The target is glycine cleavage system protein H from Balneolaceae. Its binding site combines a helical face with neighboring strands and loops, and the binder is a nanobody.

Target sequence: MKSTKISKPQWQKYFDTFSLKYLKDEQPEYIEIQVLSEDMGAQHEIGWTPLKGITYDPKSDILEIQIDKLDHLISHPEEIYVNEEDNGWLTGMMVVRRDGEKSIIDIR

Starting nanobody: QVQLVESGGGSVQAGGSLRLSCAASGRTDDLFAMAWFRQAPGKERENVAVILLITGNTYYAESVKGRFTISRDNAKNTVYLQMNSLKPEDTAVYYCAAAKNPTRGKYLESDFVYWGQGTQVTVSS

Structure prediction before any mutation:
């Protein structure tokens, strides 16, 4: 597993690629989200739930995580780090917002 | 469409080094990964090394780990295979290949949709 920062111009393409695969998988991927902030500490926002897709919209500057009938929105992301399996499959990510809030995302 | 052109093959003595190049042209912005495969006479083609084009992460077959390095030139869509400490068993035709999608598990030959014509590497004792 290797953690790597992705440059902002590549975010949309990177996540679009995985989202197309998620729509075609016979078995759903599952996602867990924890949010860390200086004020509130660690908070468990989303427990293990089927993942439908991940998209980045450069016009609104929003990273959208589409889960079963619910969208989790991360506004104004500044840094995104991804974890990949030995063959490049996305297994996790950390998103740092402009305000410093961090989201820890695990995908299985 | 994407075209892949290999270069840098040739003959070398055991223990020597070679550097293969693969230049990609055409609609290369659709590519997710590039790889080197090799096929020795009488054997099936095998994956040697993979580089992911967005993250730069690399993966190697066990038989070449520590001896071969895959890398790329971001500006030119060119991928390299630096082959050090070459052995006679590395003798093969080396192919450059490109994939448009990630995969769960190991990359299979069928995941690569674009292929070069290959370049011969011969390692003599």
């Amino acid at each position: 597993m290797k953690s790597t920062k992705i440059s902002k111009p590549q975010w949309q393409k990177y996540f679009d690629t995985f989202s197309l695969k998620y729509l075609k998988d016979e078995q759903p991927e599952y996602i867990e989200i924890q949010v860390l902030s200086e004020d509130m500490g660690a908070q468990h926002e989303i427990g293990w739930t089927p993942l439908k897709g991940i998209t980045y919209d450069p016009k609104s500057d929003i990273l959208e995580i589409q889960i079963d009938k619910l969208d989790h929105l991360i506004s104004h992301p500044e840094e995104i780090y991804v974890n990949e399996e030995d063959n490049g499959w996305l297994t996790g990510m950390m998103v740092v917002r402009r305000d410093g809030e961090k989201s820890i995302i695990d995908i299985r | 469409q994407v075209q892949l052109v290999e270069s840098g093959g040739g003959s070398v003595q055991a223990g020597g080094s070679l550097r293969l190049s693969c230049a990609a042209s055409g609609r290369t912005d659709d590519l997710f990964a590039m790889a080197w495969f090799r096929q020795a006479p009488g054997k099936e083609r095998e994956n040697v090394a993979v580089i992911l084009l967005i993250t730069g992460n690399t993966y190697y077959a066990e038989s070449v780990k520590g001896r071969f390095t895959i890398s790329r030139d971001n500006a030119k869509n060119t991928v390299y295979l630096q082959m050090n400490s070459l052995k006679p068993e590395d003798t093969a035709v080396y192919y450059c290949a490109a994939a448009k999608n990630p995969t769960r598990g190991k990359y299979l030959e069928s995941d690569f949709v674009y292929w070069g014509q290959g370049t011969q590497v011969t390692v003599s004792s």

All structures and binding outcomes here are computed, and none has been tested experimentally. Residues are numbered sequentially along each chain, not by an antibody scheme. Each design makes replacements in the parent, the best nanobody so far, and is compared with it.

## Design 1

What does Tyr59→Ser + Arg104→Leu do?

Prediction: The pair is predicted to impair binding greatly. In the parent, Tyr59 hydrogen-bonds to the target's Glu85 backbone, while Arg104 forms a salt bridge with target Glu29. Serine is much shorter and leucine is uncharged, so either could be responsible.

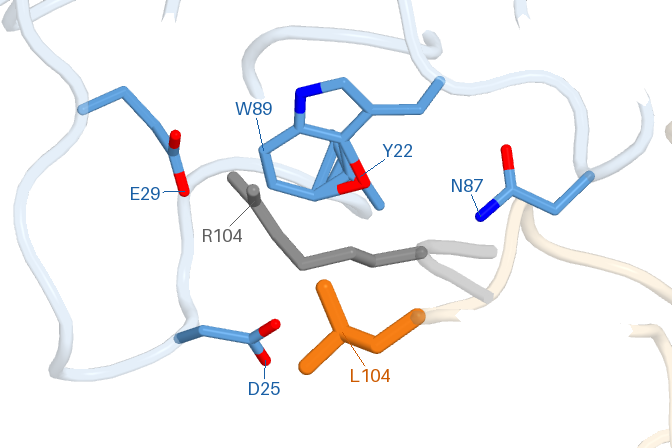
Arg104→Leu near target Glu29 and Trp89, with the old side chain gray, the new one orange and target residues blue. In every panel, a dashed line is a polar contact in that particular model; some don't hold up in repeat predictions, and the text doesn't count them.

## Design 2

How does Leu52→Tyr + Thr103→Pro fare?

Prediction: A much weaker binder is expected. Leu52 rests against target Gly88, where tyrosine may not fit. Thr103 only grazes target Asn87 and Trp89, but proline could distort its loop, CDR3.

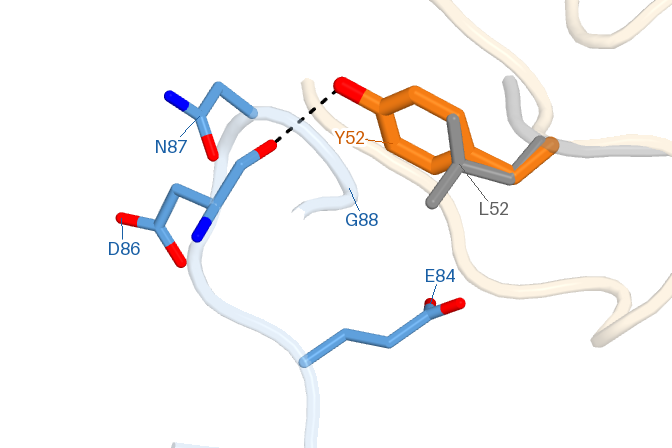
Leu52→Tyr beside target Glu84 and Gly88.

## Design 3

What follows from Asn101→Leu + Tyr107→Pro?

Prediction: Modelled binding is about unchanged, and the parent stays. Asn101 only brushes target Lys21, whereas leucine lies against Leu20 and Lys21. Proline keeps tyrosine's contact with target Asn87, which trades its hydrogen bond with binder Gly105 for bonds with binder Thr103.

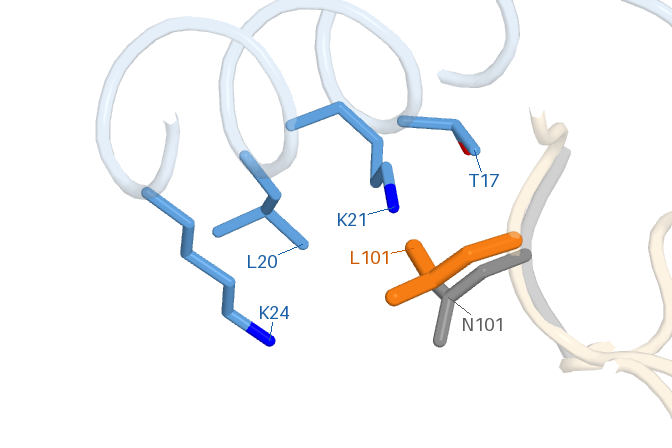
Asn101→Leu near target Leu20 and Lys21.

## Design 4

How does Lys100→Glu + Gly105→Val affect binding?

Prediction: The design is less likely to bind, by the model. Lys100 has no steady target contact, but the Gly105 backbone hydrogen-bonds to target Asn87. Valine may disfavor that backbone shape, though the charge reversal could also matter.

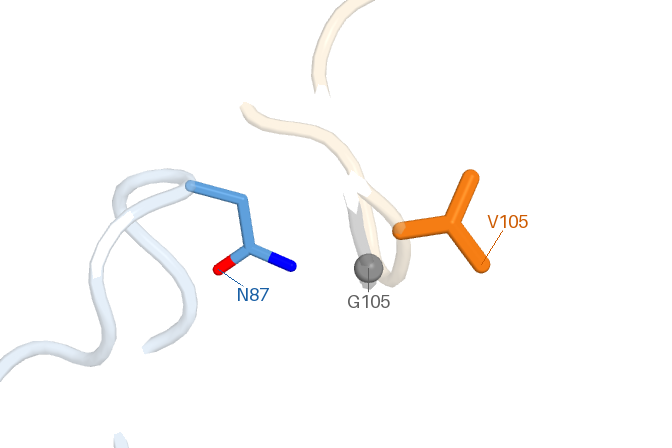
Gly105→Val beside target Asn87.

## Design 5

What happens with Ile54→Leu + Asn101→Tyr?

Prediction: The modelled interface deteriorates sharply. Ile54, in CDR2, nestles against target Gln10, Lys13 and Tyr14. Leucine's different branching may suit that helix poorly, or tyrosine may crowd the area around target Lys21.

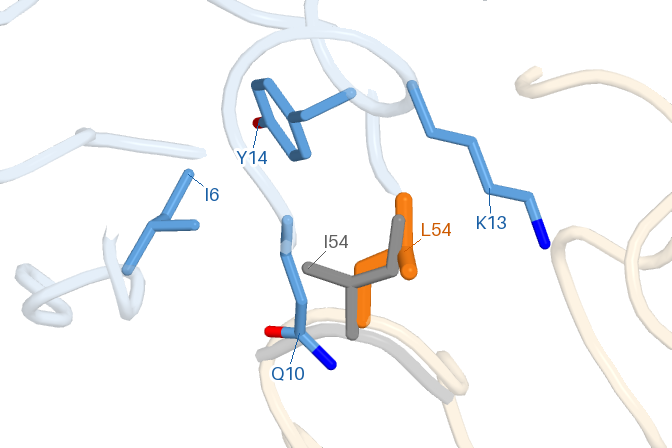
Ile54→Leu among target Ile6, Gln10, Lys13 and Tyr14.

## Design 6

What is the effect of Tyr59→Arg + Thr103→Val?

Prediction: This is expected to be a weaker binder. Arginine puts a flexible, charged chain where a ring meets target Asp86, and valine removes a hydroxyl near target Asn87. Their effects cannot be separated.

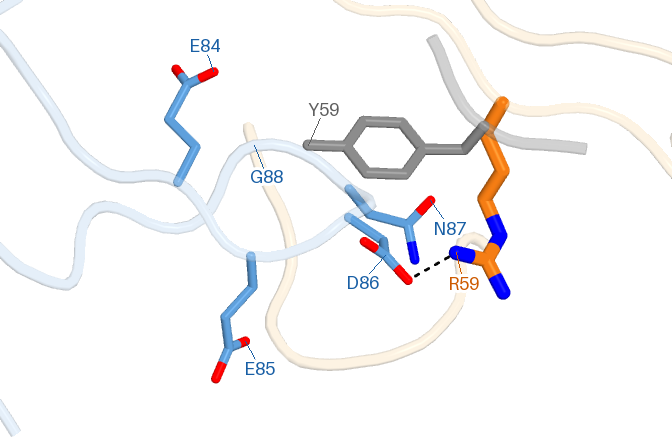
Tyr59→Arg beside target Glu85 and Asp86.

## Design 7

How does Phe32→Arg + Asn57→Arg compare with the parent?

Prediction: By the model, it is far less likely to bind. Phe32, in CDR1, covers target Thr17 and Phe18, while Asn57 hydrogen-bonds to target Thr4 and Glu84. Arginine may be too polar for the first spot and too long for the second.

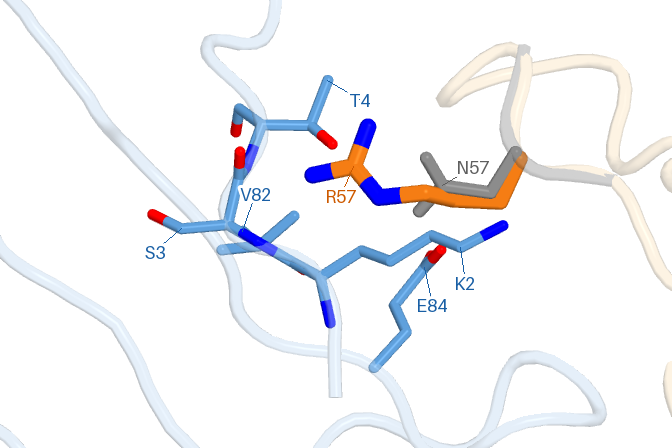
Asn57→Arg, overlaid on the parent's pose, near target Lys2, Thr4 and Glu84.

## Design 8

What comes of Ile54→Thr + Tyr107→Leu?

Prediction: Binding is predicted to be severely impaired. Threonine offers the target helix less nonpolar surface, and leucine removes the ring lying against target Asn87. Either could loosen the fit.

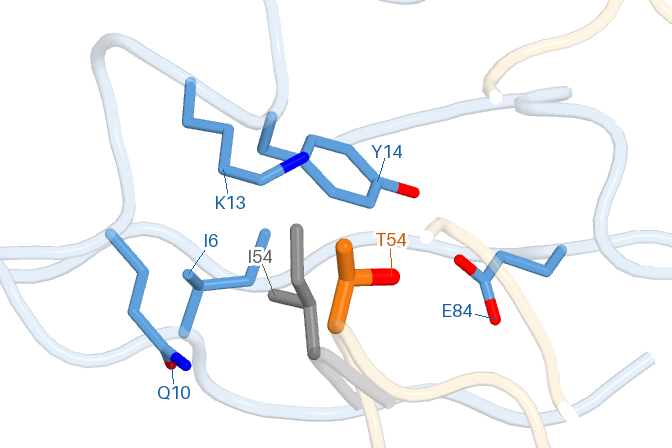
Ile54→Thr, overlaid on the parent's pose, near target Gln10, Lys13 and Tyr14.

## Design 9

Where does Phe32→Thr + Leu52→Tyr lead?

Prediction: The modelled interface deteriorates greatly. Threonine probably cannot cover target Thr17 and Phe18 as phenylalanine does. Tyrosine may again crowd target Gly88, although it is not tested alone.

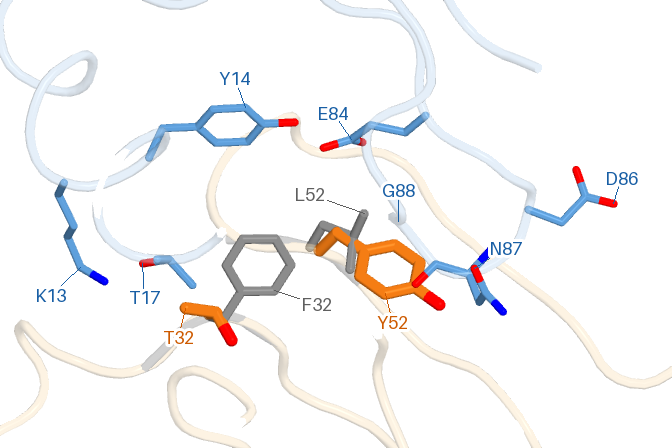
Phe32→Thr + Leu52→Tyr, overlaid on the parent's pose, near target Thr17 and Gly88.

## Design 10

What does Asp30→Asn + Asn57→Ile change?

Prediction: The nanobody is expected to be a far weaker binder. Asp30 merely skims target Lys13. The likelier cause is isoleucine, whose side chain cannot make asparagine's hydrogen bonds to target Thr4 and Glu84.

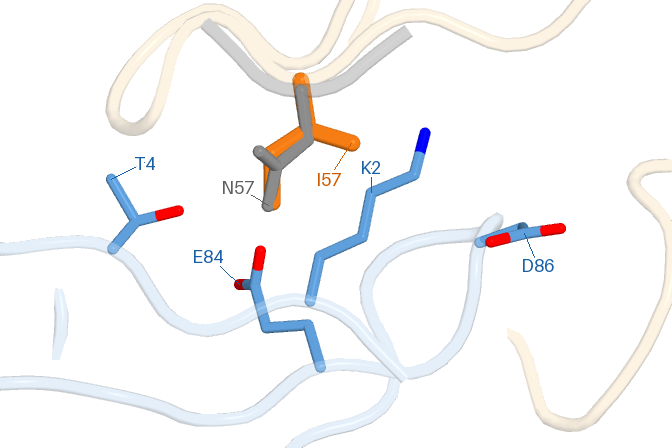
Asn57→Ile near target Lys2, Thr4 and Glu84.

## Design 11

How does the interface respond to Leu52→Trp + Thr103→Arg?

Prediction: It deteriorates markedly in the model. Tryptophan, like tyrosine, may be too bulky beside target Gly88, while arginine adds length and charge near target Trp89.

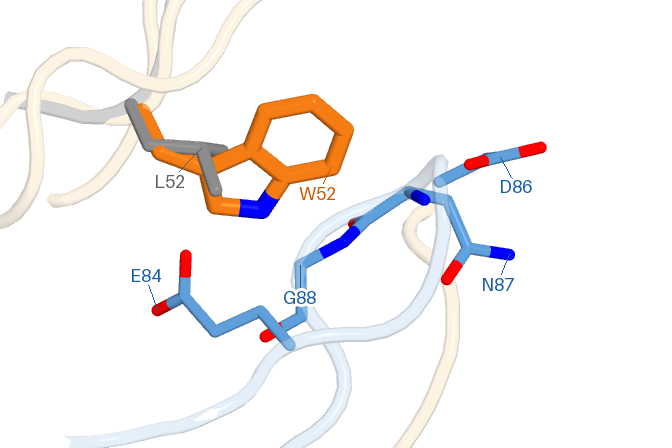
Leu52→Trp, overlaid on the parent's pose, near target Glu84 and Gly88.

## Design 12

What results from Thr55→Asn + Asn57→Leu?

Prediction: These replacements are predicted to impair binding heavily. Both original residues contact target Thr4 and hydrogen-bond to target Glu84. Leucine lacks a polar group and asparagine repositions one, probably disrupting this network.

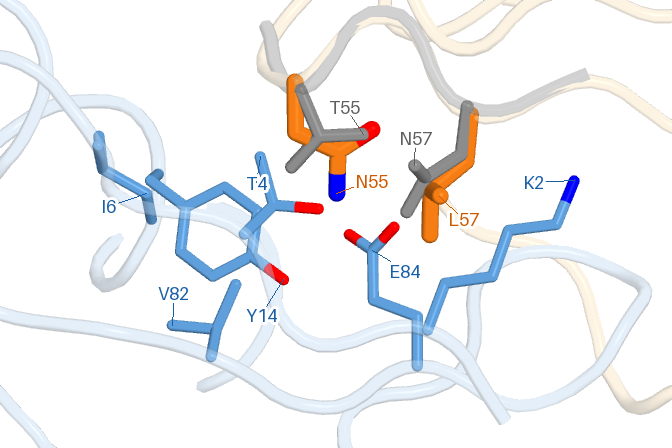
Thr55→Asn + Asn57→Leu, overlaid on the parent's pose, near target Thr4 and Glu84.

## Design 13

How does Ile54→Thr + Arg104→Gln turn out?

Prediction: Binding becomes much less likely, by the model. Neutral glutamine cannot reproduce arginine's salt bridge with target Glu29, and threonine may fill the space by target Tyr14 less well than isoleucine.

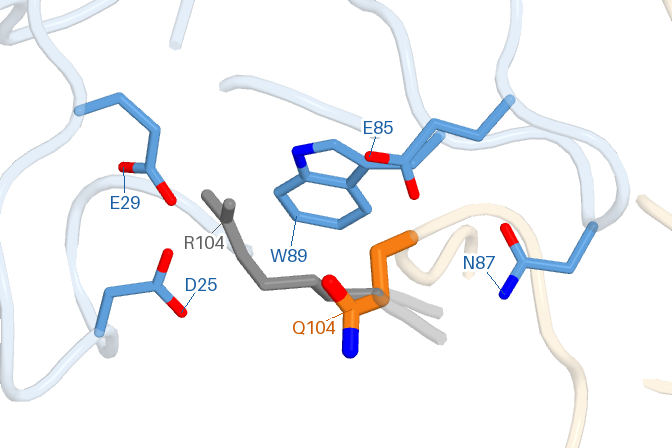
Arg104→Gln, overlaid on the parent's pose, near target Glu29 and Trp89.

## Design 14

What is the outcome of Leu31→Asp + Tyr59→Leu?

Prediction: A far weaker binder is expected. Leu31 has only a glancing contact with target Lys13, though it could support CDR1's shape. At position 59, leucine offers no hydroxyl for the target's Glu85 backbone, another possible cause.

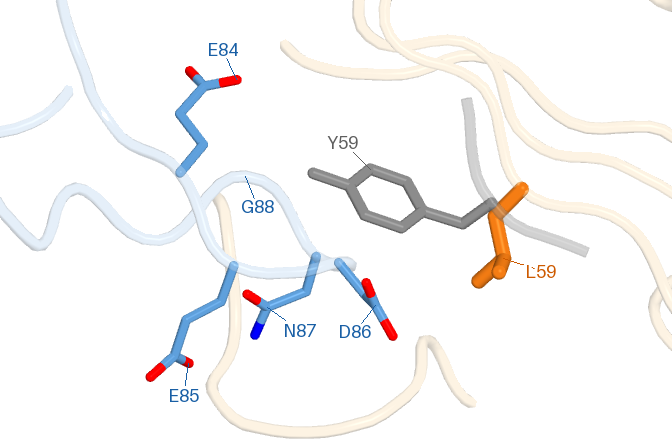
Tyr59→Leu beside target Glu84, Glu85 and Asp86.

## Design 15

How does Asp29→Phe + Leu52→Ile fare?

Prediction: The pair is predicted to improve binding, and this design becomes the parent. Phe29 keeps the backbone hydrogen bond to target Lys13, and Ile52 still rests on target Gly88. Binder Tyr59 gains a hydrogen bond to target Glu84 and contact with Gly88. Isoleucine may let that tyrosine settle differently, but neither replacement can be credited alone.

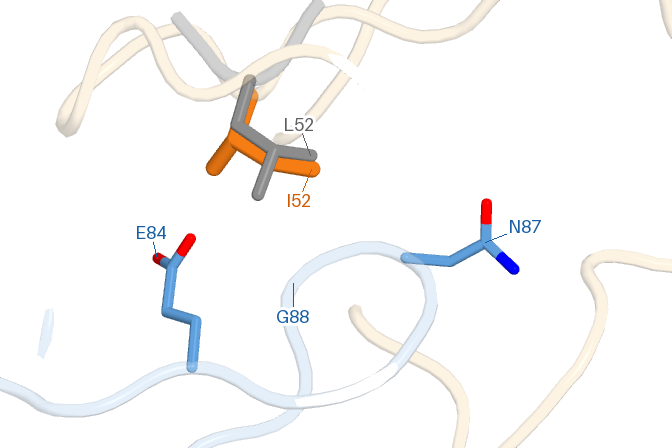
Leu52→Ile beside target Glu84, Asn87 and Gly88.

## Design 16

What does Asn101→Leu + Tyr107→Pro do in this parent?

Prediction: The modelled interface deteriorates sharply, so the parent stays. Before replacement, Asn101 grazes target Thr17 and Tyr107 lies against target Asn87; afterward, the nanobody cannot be placed reliably. The same pair is neutral in Design 3, and the contacts do not explain the difference.

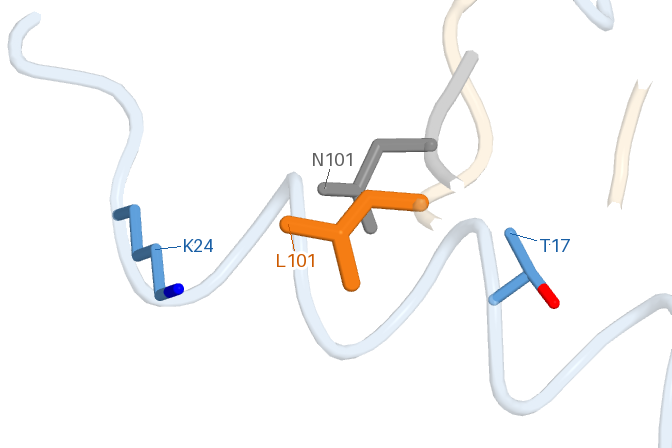
Asn101→Leu, overlaid on the parent's pose, near target Thr17 and Lys24.

## Design 17

What happens with Lys100→Leu + Asn101→Leu?

Prediction: The design is far more likely to bind, by the model, and both replacements are kept. Position 100 only brushes target Thr17, before and after. Position 101 goes from grazing Thr17 to resting against target Lys24, perhaps because leucine suits lysine's hydrocarbon stem. Leu101 also appears in Designs 3 and 16 without a net gain, so any benefit seems to depend on the accompanying residues.

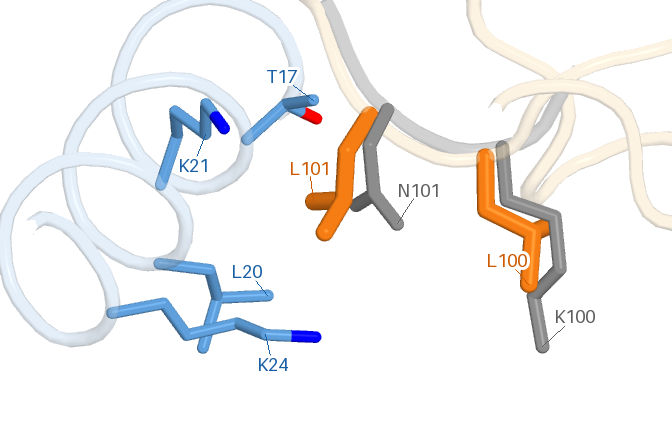
Lys100→Leu + Asn101→Leu near target Thr17, Leu20, Lys21 and Lys24.

## What the target wants

The best design overall is Design 17, carrying Asp29→Phe + Leu52→Ile + Lys100→Leu + Asn101→Leu. Its interface is modelled with confidence, and it is expected to be a much stronger binder than the starting nanobody.

Final nanobody: QVQLVESGGGSVQAGGSLRLSCAASGRTFDLFAMAWFRQAPGKERENVAVIILITGNTYYAESVKGRFTISRDNAKNTVYLQMNSLKPEDTAVYYCAAALLPTRGKYLESDFVYWGQGTQVTVSS

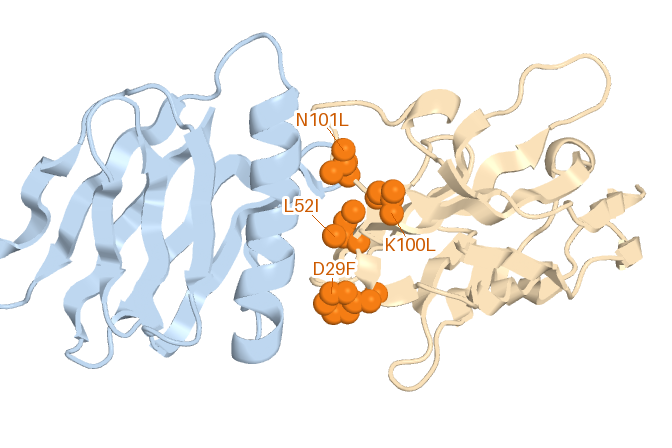
The final complex, with the target pale blue, the binder pale orange and side chains that differ from the start as orange spheres.

Along the target's helical face, the predictions favor nonpolar binder side chains: Phe29 on Lys13, Phe32 and Pro102 on Thr17 and Phe18, Ile54 by Tyr14, and Leu101 on Lys24, accompanied by binder Leu100.

On the strands and loops, they favor well-placed polar groups. Binder Thr55, Asn57 and Tyr59 hydrogen-bond to target Glu84, and binder Arg104 pairs with target Glu29. Target Asn87 meets the binder's Gly105 backbone and Tyr107, while a modest aliphatic residue at binder position 52 suits target Gly88.

The predictions disfavor designs with large rings at binder position 52, polar residues at 32 or 54, or the loss of those hydrogen-bonding and salt-bridging groups. Because replacements come in pairs, and the poorer designs have no reliable bound pose, these preferences remain inferences that can shift with the parent.